# Reworking a minibinder against a DUF507 family protein

The starting design was a 93-residue minibinder with four helices and a short final strand, set against a DUF507 family protein from a Deltaproteobacteria bacterium.

Target: MGTMRPSAAQLQRVAELLAKRLVAADVLTLDAPEEAVKARFAALLARNFEEEAEIEREAAAEAERVVRRGAPGVRREELDLRRVEQLVKQRIAERRGFAL

Starting design: SERKAAALIRAVLGEFLEEEEDPEVIEIFLRLIARGDKTEKRRAKRLIRALKEEEEEEEEEEEEVEKFEKRFAKLMRKARKILAAAGLVSEKQ

Structure prediction before any mutation:
Amino acid sequence: MGTMRPSAAQLQRVAELLAKRLVAADVLTLDAPEEAVKARFAALLARNFEEEAEIEREAAAEAERVVRRGAPGVRREELDLRRVEQLVKQRIAERRGFAL
Amino acid sequence: SERKAAALIRAVLGEFLEEEEDPEVIEIFLRLIARGDKTEKRRAKRLIRALKEEEEEEEEEEEEVEKFEKRFAKLMRKARKILAAAGLVSEKQ
Repeated sequence: MGTMRPSAAQLQRVAELLAKRLVAADVLTLDAPEEAVKARFAALLARNFEEEAEIEREAAAEAERVVRRGAPGVRREELDLRRVEQLVKQRIAERRGFAL
Repeated sequence: SERKAAALIRAVLGEFLEEEEDPEVIEIFLRLIARGDKTEKRRAKRLIRALKEEEEEEEEEEEEVEKFEKRFAKLMRKARKILAAAGLVSEKQ
């Protein structure tokens, strides 16, 4: 959780690899300079990971509330924060229509 | 050990990642390939653990390589669709 926070350089590298494979493996025509294509794809990837990070932050906050609130008959050692967080993360992503 | 994990993941993803040595880039790639598929997500988690050496018992299987290559092809099609919607590429015949 949150261990993958891609840097701009890492996303640029992924975008370069994908653009290279799109040109080499698929028969595509670039309608813009290669650098513009790479930059646009890196930006789209960055937005994707930014939205995932937003979902993760929201899930962490909600999981904390769920664990703190608890059910009166549920012991705290039975509430695993990581498990609750993963379930909440899935629920939030589904609400947003975001594929995890 | 980090290089061994990266080599195993490169073997799983084929020649595409042969030139890539950054485990974080490889991890990003695996997560992109696995998005939206629980079975592929479990496979990606196993490979990411092997890359980070967090679970030493995990075994690599040849069928995992083939399945990730098929998912990679889906990623490439998705990337093309996104770029085409942005007006930056068009398909050739």

Binder helices 2 and 4 covered a hydrophobic surface that included target V14, L18, F41, L45 and F49, while helix 1 lay beside target L17 and R21. The binder's tail paired backbone to backbone with target V27, T29 and D31. All structures and binding outcomes here came from computation, not measurement. Each round made its swaps on the incumbent, the best binder design so far.

## Round 1: A5L

Binder A5, in helix 1, had no lasting contact with the target. Benchmarked against the incumbent, the A5L variant ranked far lower for predicted binding. It could not be placed reliably on the target. The contacts did not explain this, though a bulkier side chain may have disturbed the binder's own fold.

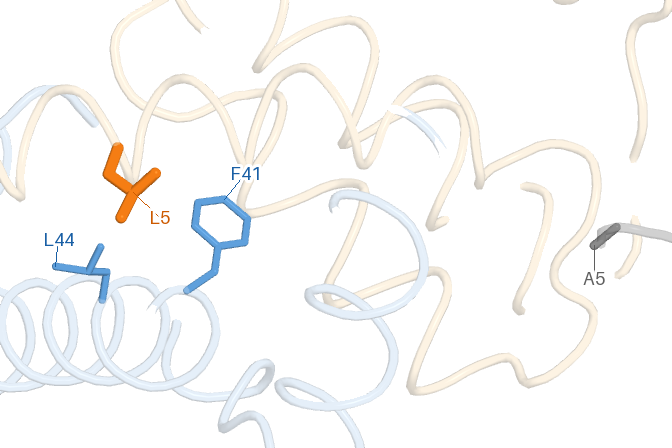
A5L overlaid on the earlier pose near target F41 and L44, with the old side chain gray, the new one orange and target residues blue. Each close-up shows one of several predicted models, with close polar atoms joined by dashes; some don't hold up in repeat predictions, and the text doesn't count them.

## Round 2: R31L

Binder R31, in helix 2, lay against target M4 and formed a salt bridge with target E52. What happened to predicted binding with R31L was that it fell sharply. No dependable pose emerged. Leucine is shorter and uncharged, so losing the reach to E52 was a plausible cause.

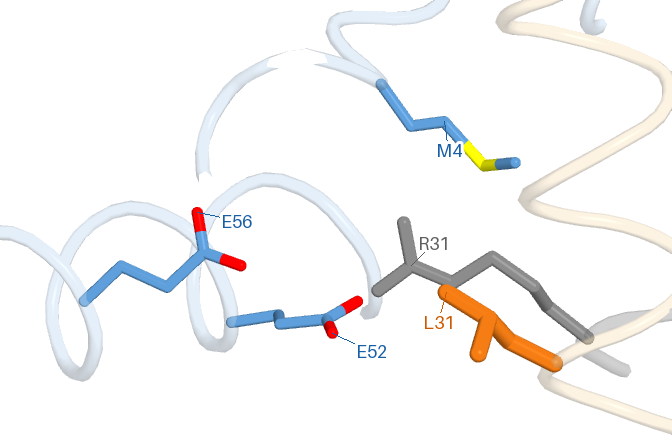
R31L superimposed on the earlier pose, with target M4, E52 and E56.

## Round 3: L83W+G87Y+S90W

Binder L83, in helix 4, rested on target V37 and F41. Loop residue G87 grazed target D31, and strand residue S90 hydrogen-bonded to target T29 and D31. L83W+G87Y+S90W on the binder sent predicted binding far below the incumbent's. The bound arrangement was uncertain. Three large aromatics may have crowded this end of the interface, but none could be blamed individually.

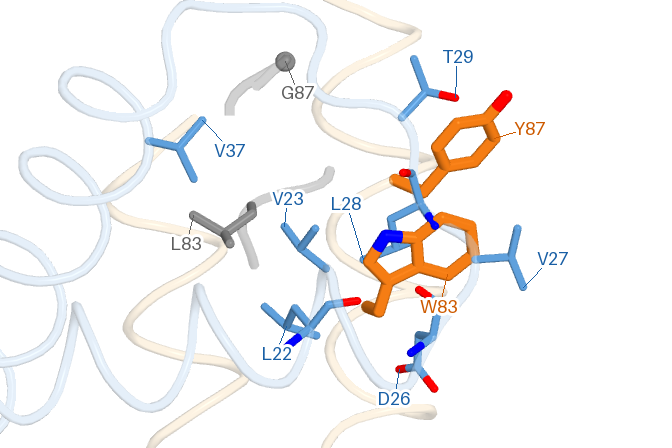
L83W and G87Y overlaid on the earlier pose, with target residues including L22, L28 and V37.

## Round 4: K41L+I82A+S90T

Binder K41, in helix 3, hydrogen-bonded to the backbone of target L100, I82 in helix 4 touched target L44, and S90 paired with the target's strand. Set against the incumbent, K41L+I82A+S90T ranked lower for predicted binding. There was no trustworthy pose to inspect. Removing the lysine's hydrogen bond or the isoleucine's bulk could each have contributed.

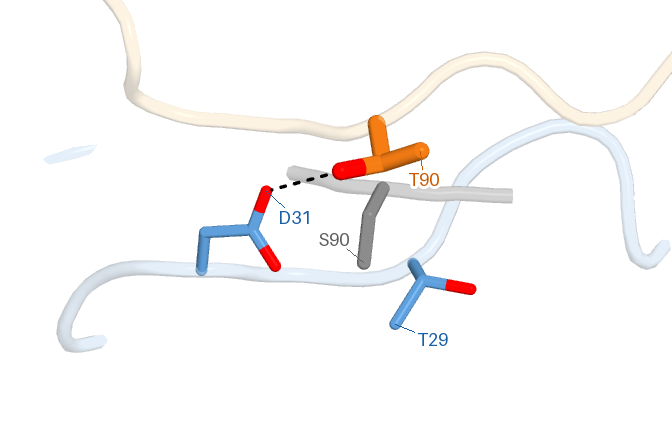
S90T beside target T29 and D31.

## Round 5: R31K+S90K

Binder R31 bridged to target E52, and binder S90 bonded to target T29 and D31. With R31K+S90K, predicted binding went down steeply. The variant's position on the target was unresolved. Keeping a positive charge at 31 was not enough in this combination, although the strand swap might have caused the drop.

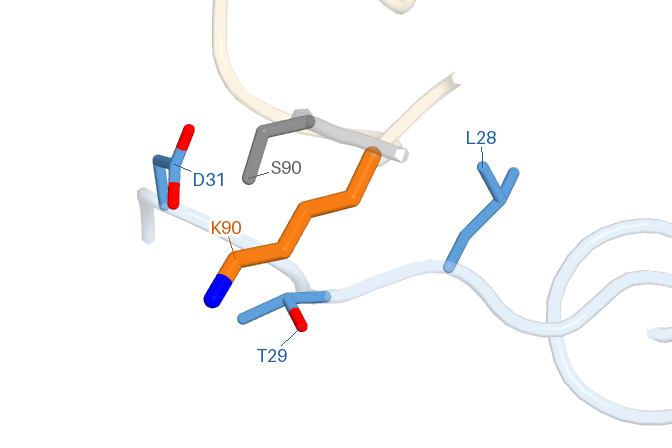
S90K laid onto the earlier pose, near target L28, T29 and D31.

## Round 6: E19Q+R35N

Binder E19, in helix 1, formed a salt bridge with target K20. Binder R35, in the loop after helix 2, bridged to target E52, hydrogen-bonded to N48 and touched L100. Putting E19Q+R35N on the binder left predicted binding far down on the incumbent. No reliable complex was obtained. Both swaps neutralized a salt-bridge partner, which suggested that at least one of those pairings mattered.

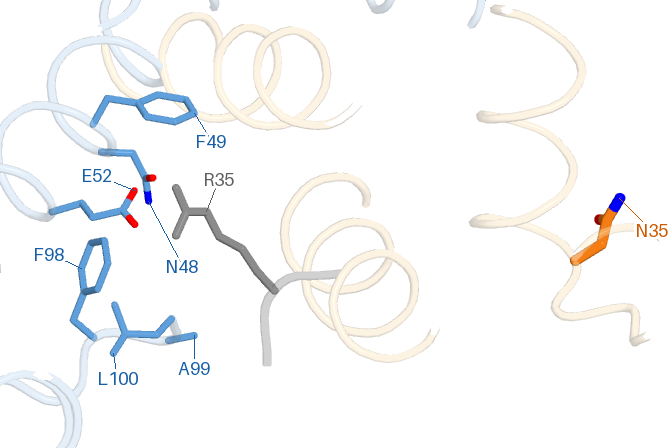
R35N overlaid on the earlier pose, with target residues including N48, E52 and L100.

## Round 7: R80I

Binder R80, in helix 4, leaned on target L28. Benchmarked against the incumbent, R80I ranked higher for predicted binding and was carried forward. The isoleucine touched target L22 as well as L28, and a compact hydrophobic side chain probably suited these leucines better than a charged one. Contacts also shifted elsewhere: binder V12 reached target R21, while binder G36 lost its backbone bond to target L100.

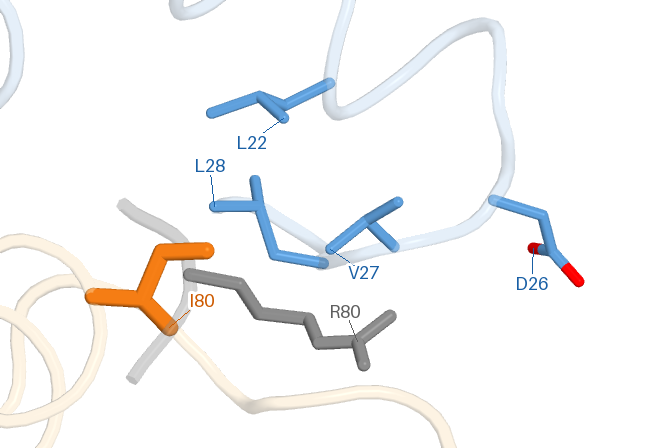
R80I among target L22, D26, V27 and L28.

## Round 8: R31A+R35L+F72L

In the new incumbent, binder R31 touched target T3 and F49 and bonded to the M4 backbone. Binder R35 engaged target N48 and E52, and F72 in helix 4 sat on target L18. What happened with R31A+R35L+F72L was a large fall in predicted binding. The pose was too uncertain to read. Losing both arginines' polar ends was one likely factor, inseparable here from losing the aromatic ring.

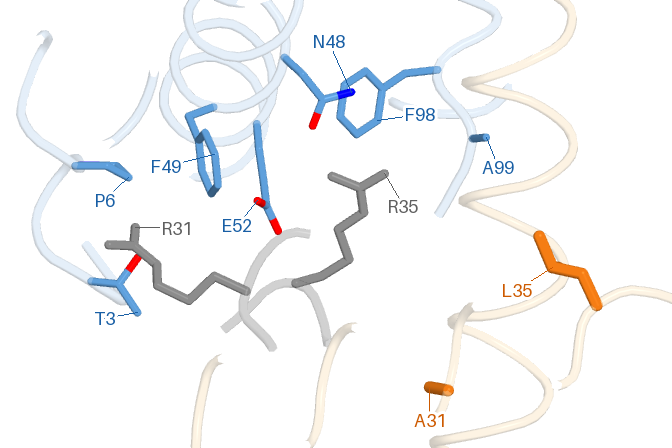
R31A and R35L superimposed on the earlier pose, with target residues including T3, N48, F49 and E52.

## Round 9: F16Y+V25D+L88T

Binder F16 in helix 1 touched target L17, and V25 in helix 2 touched target R13. Binder loop residue L88 met target A32 and R40, with backbone bonds to D31 and A32. F16Y+V25D+L88T on the binder took predicted binding far below the incumbent's. No pose was convincing. Each swap added polarity at a nonpolar contact, perhaps making those contacts costlier to bury.

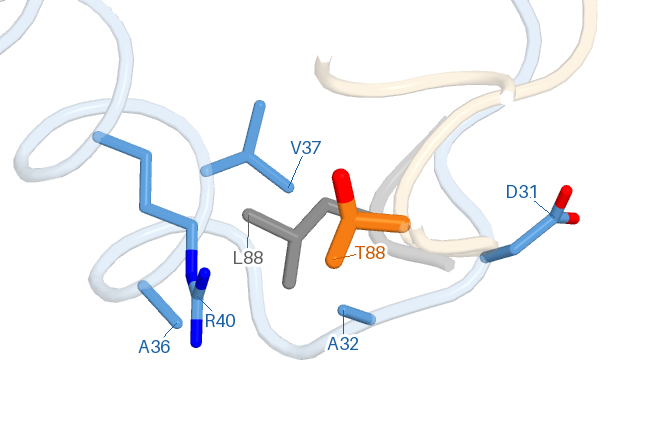
L88T with target D31, A32, A36, V37 and R40.

## Round 10: R35D

Binder R35 hydrogen-bonded to target N48 and lay along target E52. Compared with the incumbent, R35D ranked far lower for predicted binding. The model did not settle on a placement. Aspartate lacks arginine's reach, and its negative charge would probably be repelled by E52.

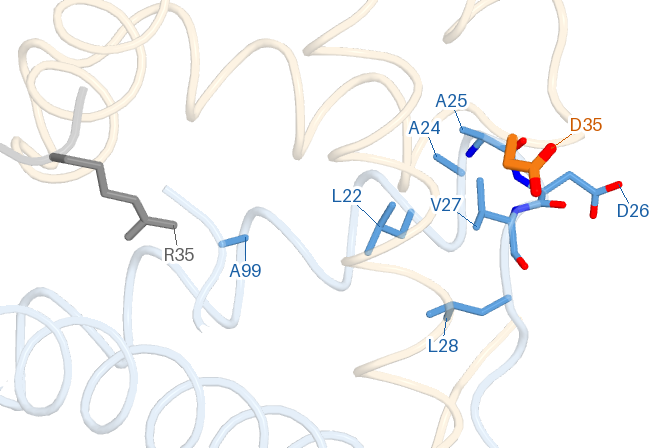
R35D laid onto the earlier pose, with target residues including L22, D26, L28 and A99.

## Round 11: L8K

Binder L8, in helix 1, rested against target V27. What happened to predicted binding with L8K was that it went up, making this variant the incumbent. The lysine kept the V27 contact and added a salt bridge to target D26, and binder I9 also reached V27, though a few nonpolar contacts elsewhere dropped away. Lysine seemed to suit this target loop by offering a hydrocarbon stem to the valine and a charged tip to the aspartate.

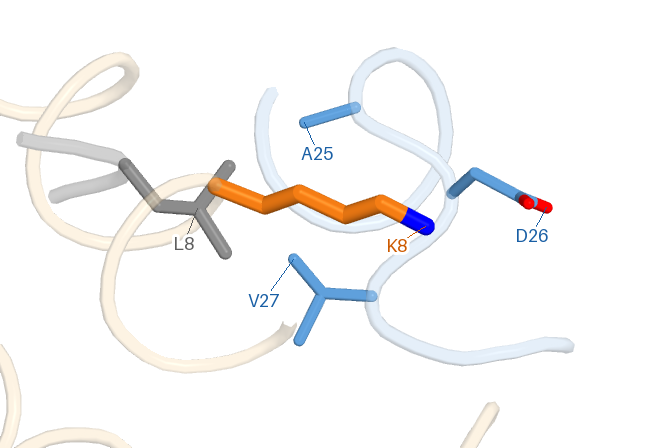
L8K beside target A25, D26 and V27.

## Round 12: A79L+A86E+S90T

In binder helix 4, A79 touched target F41 and A86 only brushed target R40. Binder S90 bonded to target T29 and D31. A79L+A86E+S90T on the binder raised predicted binding above the incumbent's, and all three swaps were kept.

Binder L79 spanned target F41 and L45, E86 formed a salt bridge with target R40, and T90 preserved the serine's hydrogen bonds. Fuller hydrophobic packing, the new charge pair and threonine's preference for strands were all possible contributors. The result also hinted that S90T had not driven the loss in round 4.

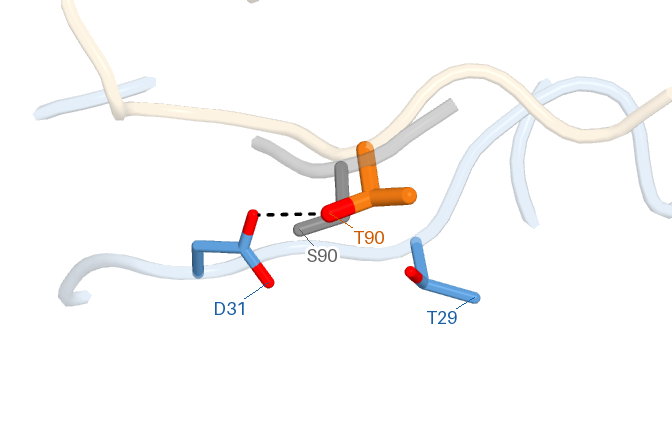
S90T alongside target T29 and D31.

## Round 13: A50K+K92R

Binder A50, in helix 3, made no persistent target contact. Binder K92, in the tail, lay along target D26 through T29, with a salt bridge to D26 and a backbone bond to V27. Benchmarked against the incumbent, A50K+K92R ranked higher for predicted binding and replaced it. R92 made the same contacts as the lysine, and K50 did not engage the target, so the contacts left the gain unexplained.

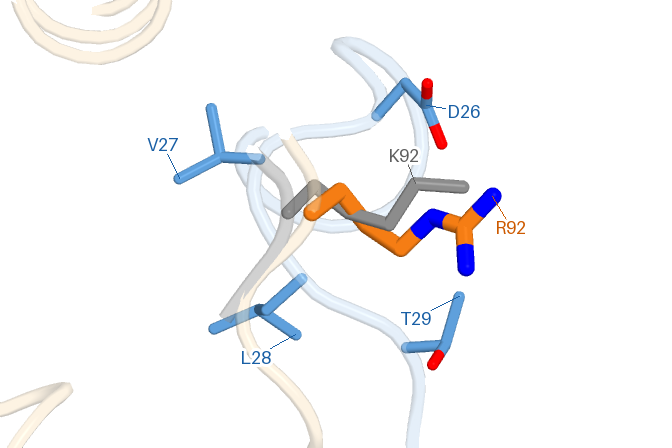
K92R with target D26, V27, L28 and T29.

## Round 14: R35A

Binder R35 now bridged to target E52, hydrogen-bonded to N48 and touched L100, while its backbone bonded to target K89. With R35A, predicted binding went down. Alanine retained only the backbone bond. Neighboring binder G36 gained a hydrogen bond to E52, but this apparently could not replace the long, positive side chain.

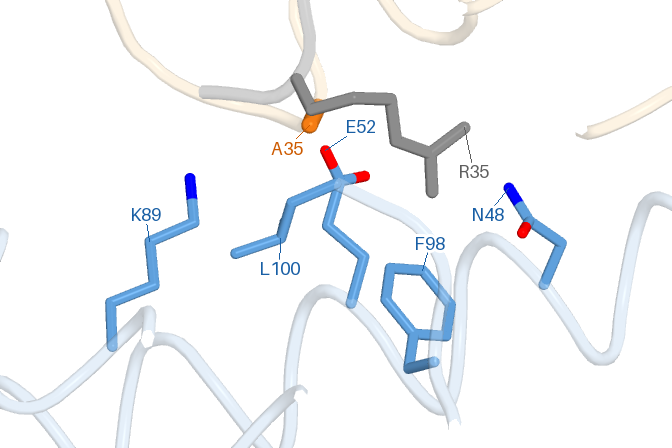
R35A with target N48, E52, K89, F98 and L100.

## Round 15: R77K

Binder R77, in helix 4, had no consistent partner on the target. R77K on the binder left predicted binding about flat, and the incumbent stayed. The lysine found no partner either. A swap that conserved charge outside the interface presumably mattered little, despite some shifted contacts elsewhere.

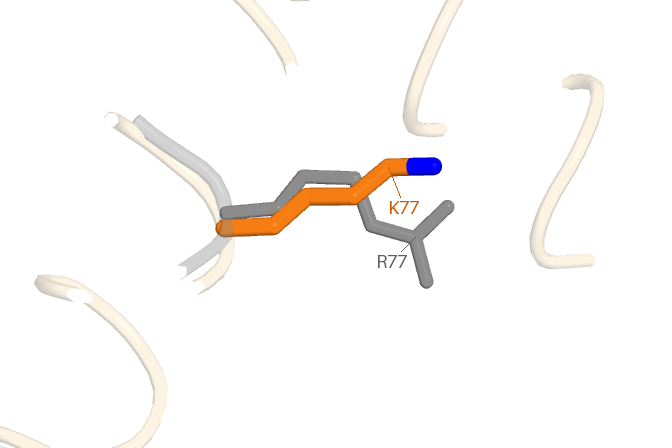
R77K, with no target residue near enough to draw.

## Round 16: V25A+R35A

Binder V25 lightly touched target R13, V14 and L17, and binder R35 engaged target N48, E52, K89 and L100. Set against the incumbent, V25A+R35A ranked far lower for predicted binding. A35 again kept only its backbone bond, A25 just grazed target V14, and binder F29 lost contact with V14. The drop exceeded that of R35A alone, suggesting that the valine helped seat helix 2 despite its light contacts.

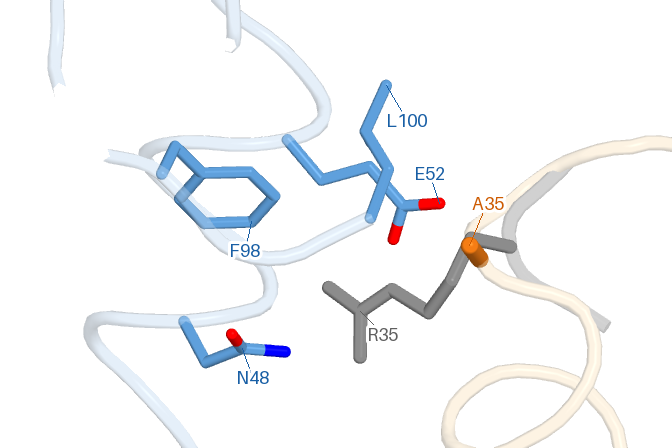
R35A near target N48, E52, F98 and L100.

## Round 17: D37E+I80M+L88I

Binder loop residue D37 skimmed target Q86, and I80 sat on target L28. Binder L88 touched target R40 and made backbone bonds to D31 and A32. What happened to predicted binding with D37E+I80M+L88I was that it declined.

Each new side chain nevertheless touched more of the target: E37 settled against Q86, M80 added V27, and I88 added packing with A32 and V37. Losses elsewhere may have outweighed this, since binder K8 lost its bond to the target D26 backbone, F29 left target V14, and R92 left target T29.

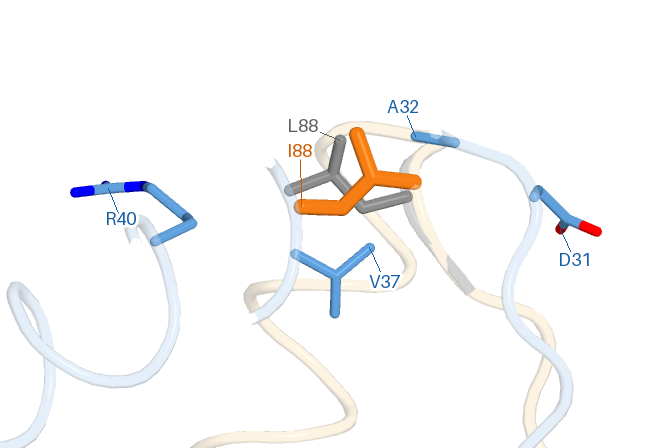
L88I with target D31, A32, V37 and R40.

## Round 18: L79I

Binder L79 nestled against target F41 and L45. L79I on the binder lowered predicted binding relative to the incumbent. Isoleucine kept both partners and added target L44, so the contacts did not account for the loss. Branching close to the backbone may have fitted helix 4 less comfortably.

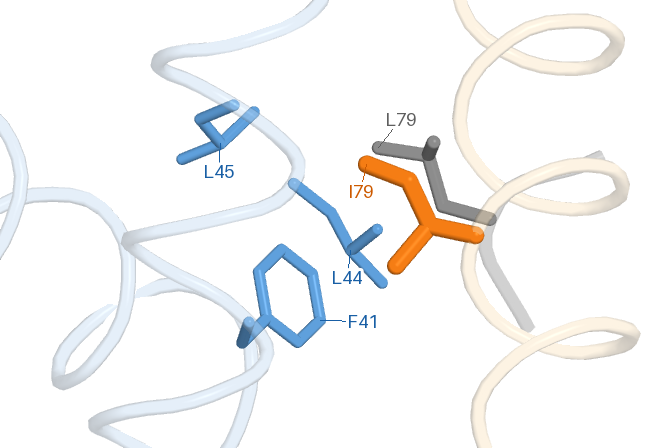
L79I against target F41, L44 and L45.

## Round 19: K8Y+E19D+E24Y

Binder K8 bonded to target D26 and touched V27, E19 bridged to target R21, and E24 in helix 2 hydrogen-bonded to target Q10. Benchmarked against the incumbent, K8Y+E19D+E24Y ranked far lower for predicted binding. Y8 kept V27 but lost D26, D19 retained its salt bridge, and Y24 traded the hydrogen bond for contact with target M4 and Q10. Binder I9, V12 and F16 also shed contacts, suggesting a looser helix 1, although no single swap was isolated.

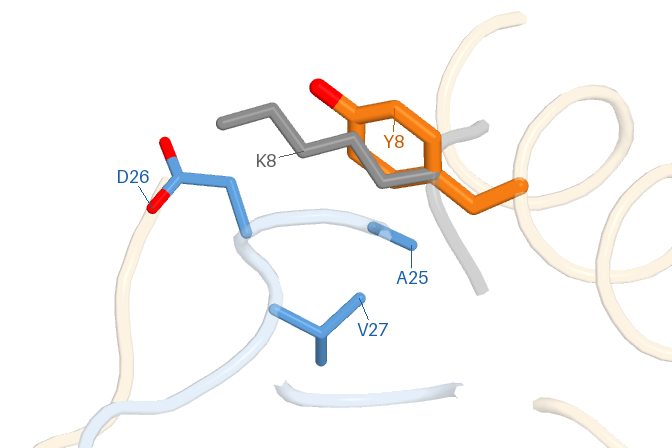
K8Y beside target A25, D26 and V27.

## The final design

The best design was the incumbent from round 13, carrying L8K+A50K+A79L+R80I+A86E+S90T+K92R. It ranked far above the start for predicted binding, and its interface was modelled with confidence.

Final design: SERKAAAKIRAVLGEFLEEEEDPEVIEIFLRLIARGDKTEKRRAKRLIRKLKEEEEEEEEEEEEVEKFEKRFAKLMRKLIKILAAEGLVTERQ

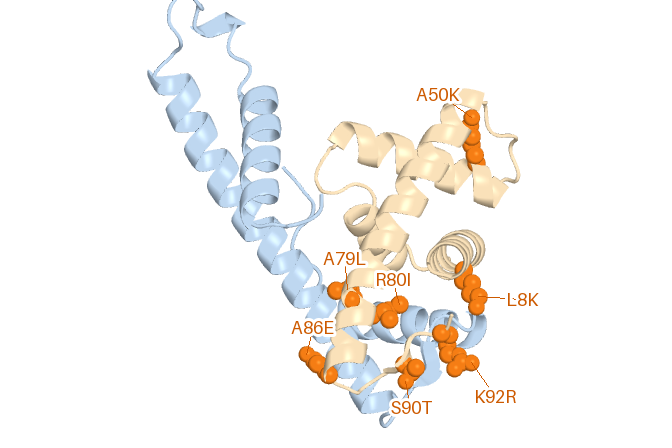
The final complex, with the target pale blue, the binder pale orange and side chains that differ from the start as orange spheres.

## What this target wants from a binder

The predictions favored a hydrophobic center edged with matched charges. Binder I28, F29 and L32 covered target V14, L18 and F49, while F72, M76, L79, I82 and L83 covered target L18, F41, L44 and L45. Single swaps favored isoleucine over arginine at binder position 80, beside target L28, and leucine over isoleucine at 79.

Around that center, the predictions favored arginines at binder 31 and 35 facing target E52, and lysine at 8 facing target D26. Glutamate at 86 opposite target R40 and arginine at 92 near target D26 belonged to winning combinations but were never tested alone. The favored tail, binder 88 to 92, kept its backbone pairing with the target, with serine or threonine at 90 bonding to target D31.

The predictions argued against shortening, neutralizing or reversing the charge of binder R35, and against leucine at 5 or 31. Combined swaps gave more tentative warnings about large aromatics around the tail, polar groups at nonpolar contacts and trimming V25. Touching more target residues did not by itself improve predicted binding.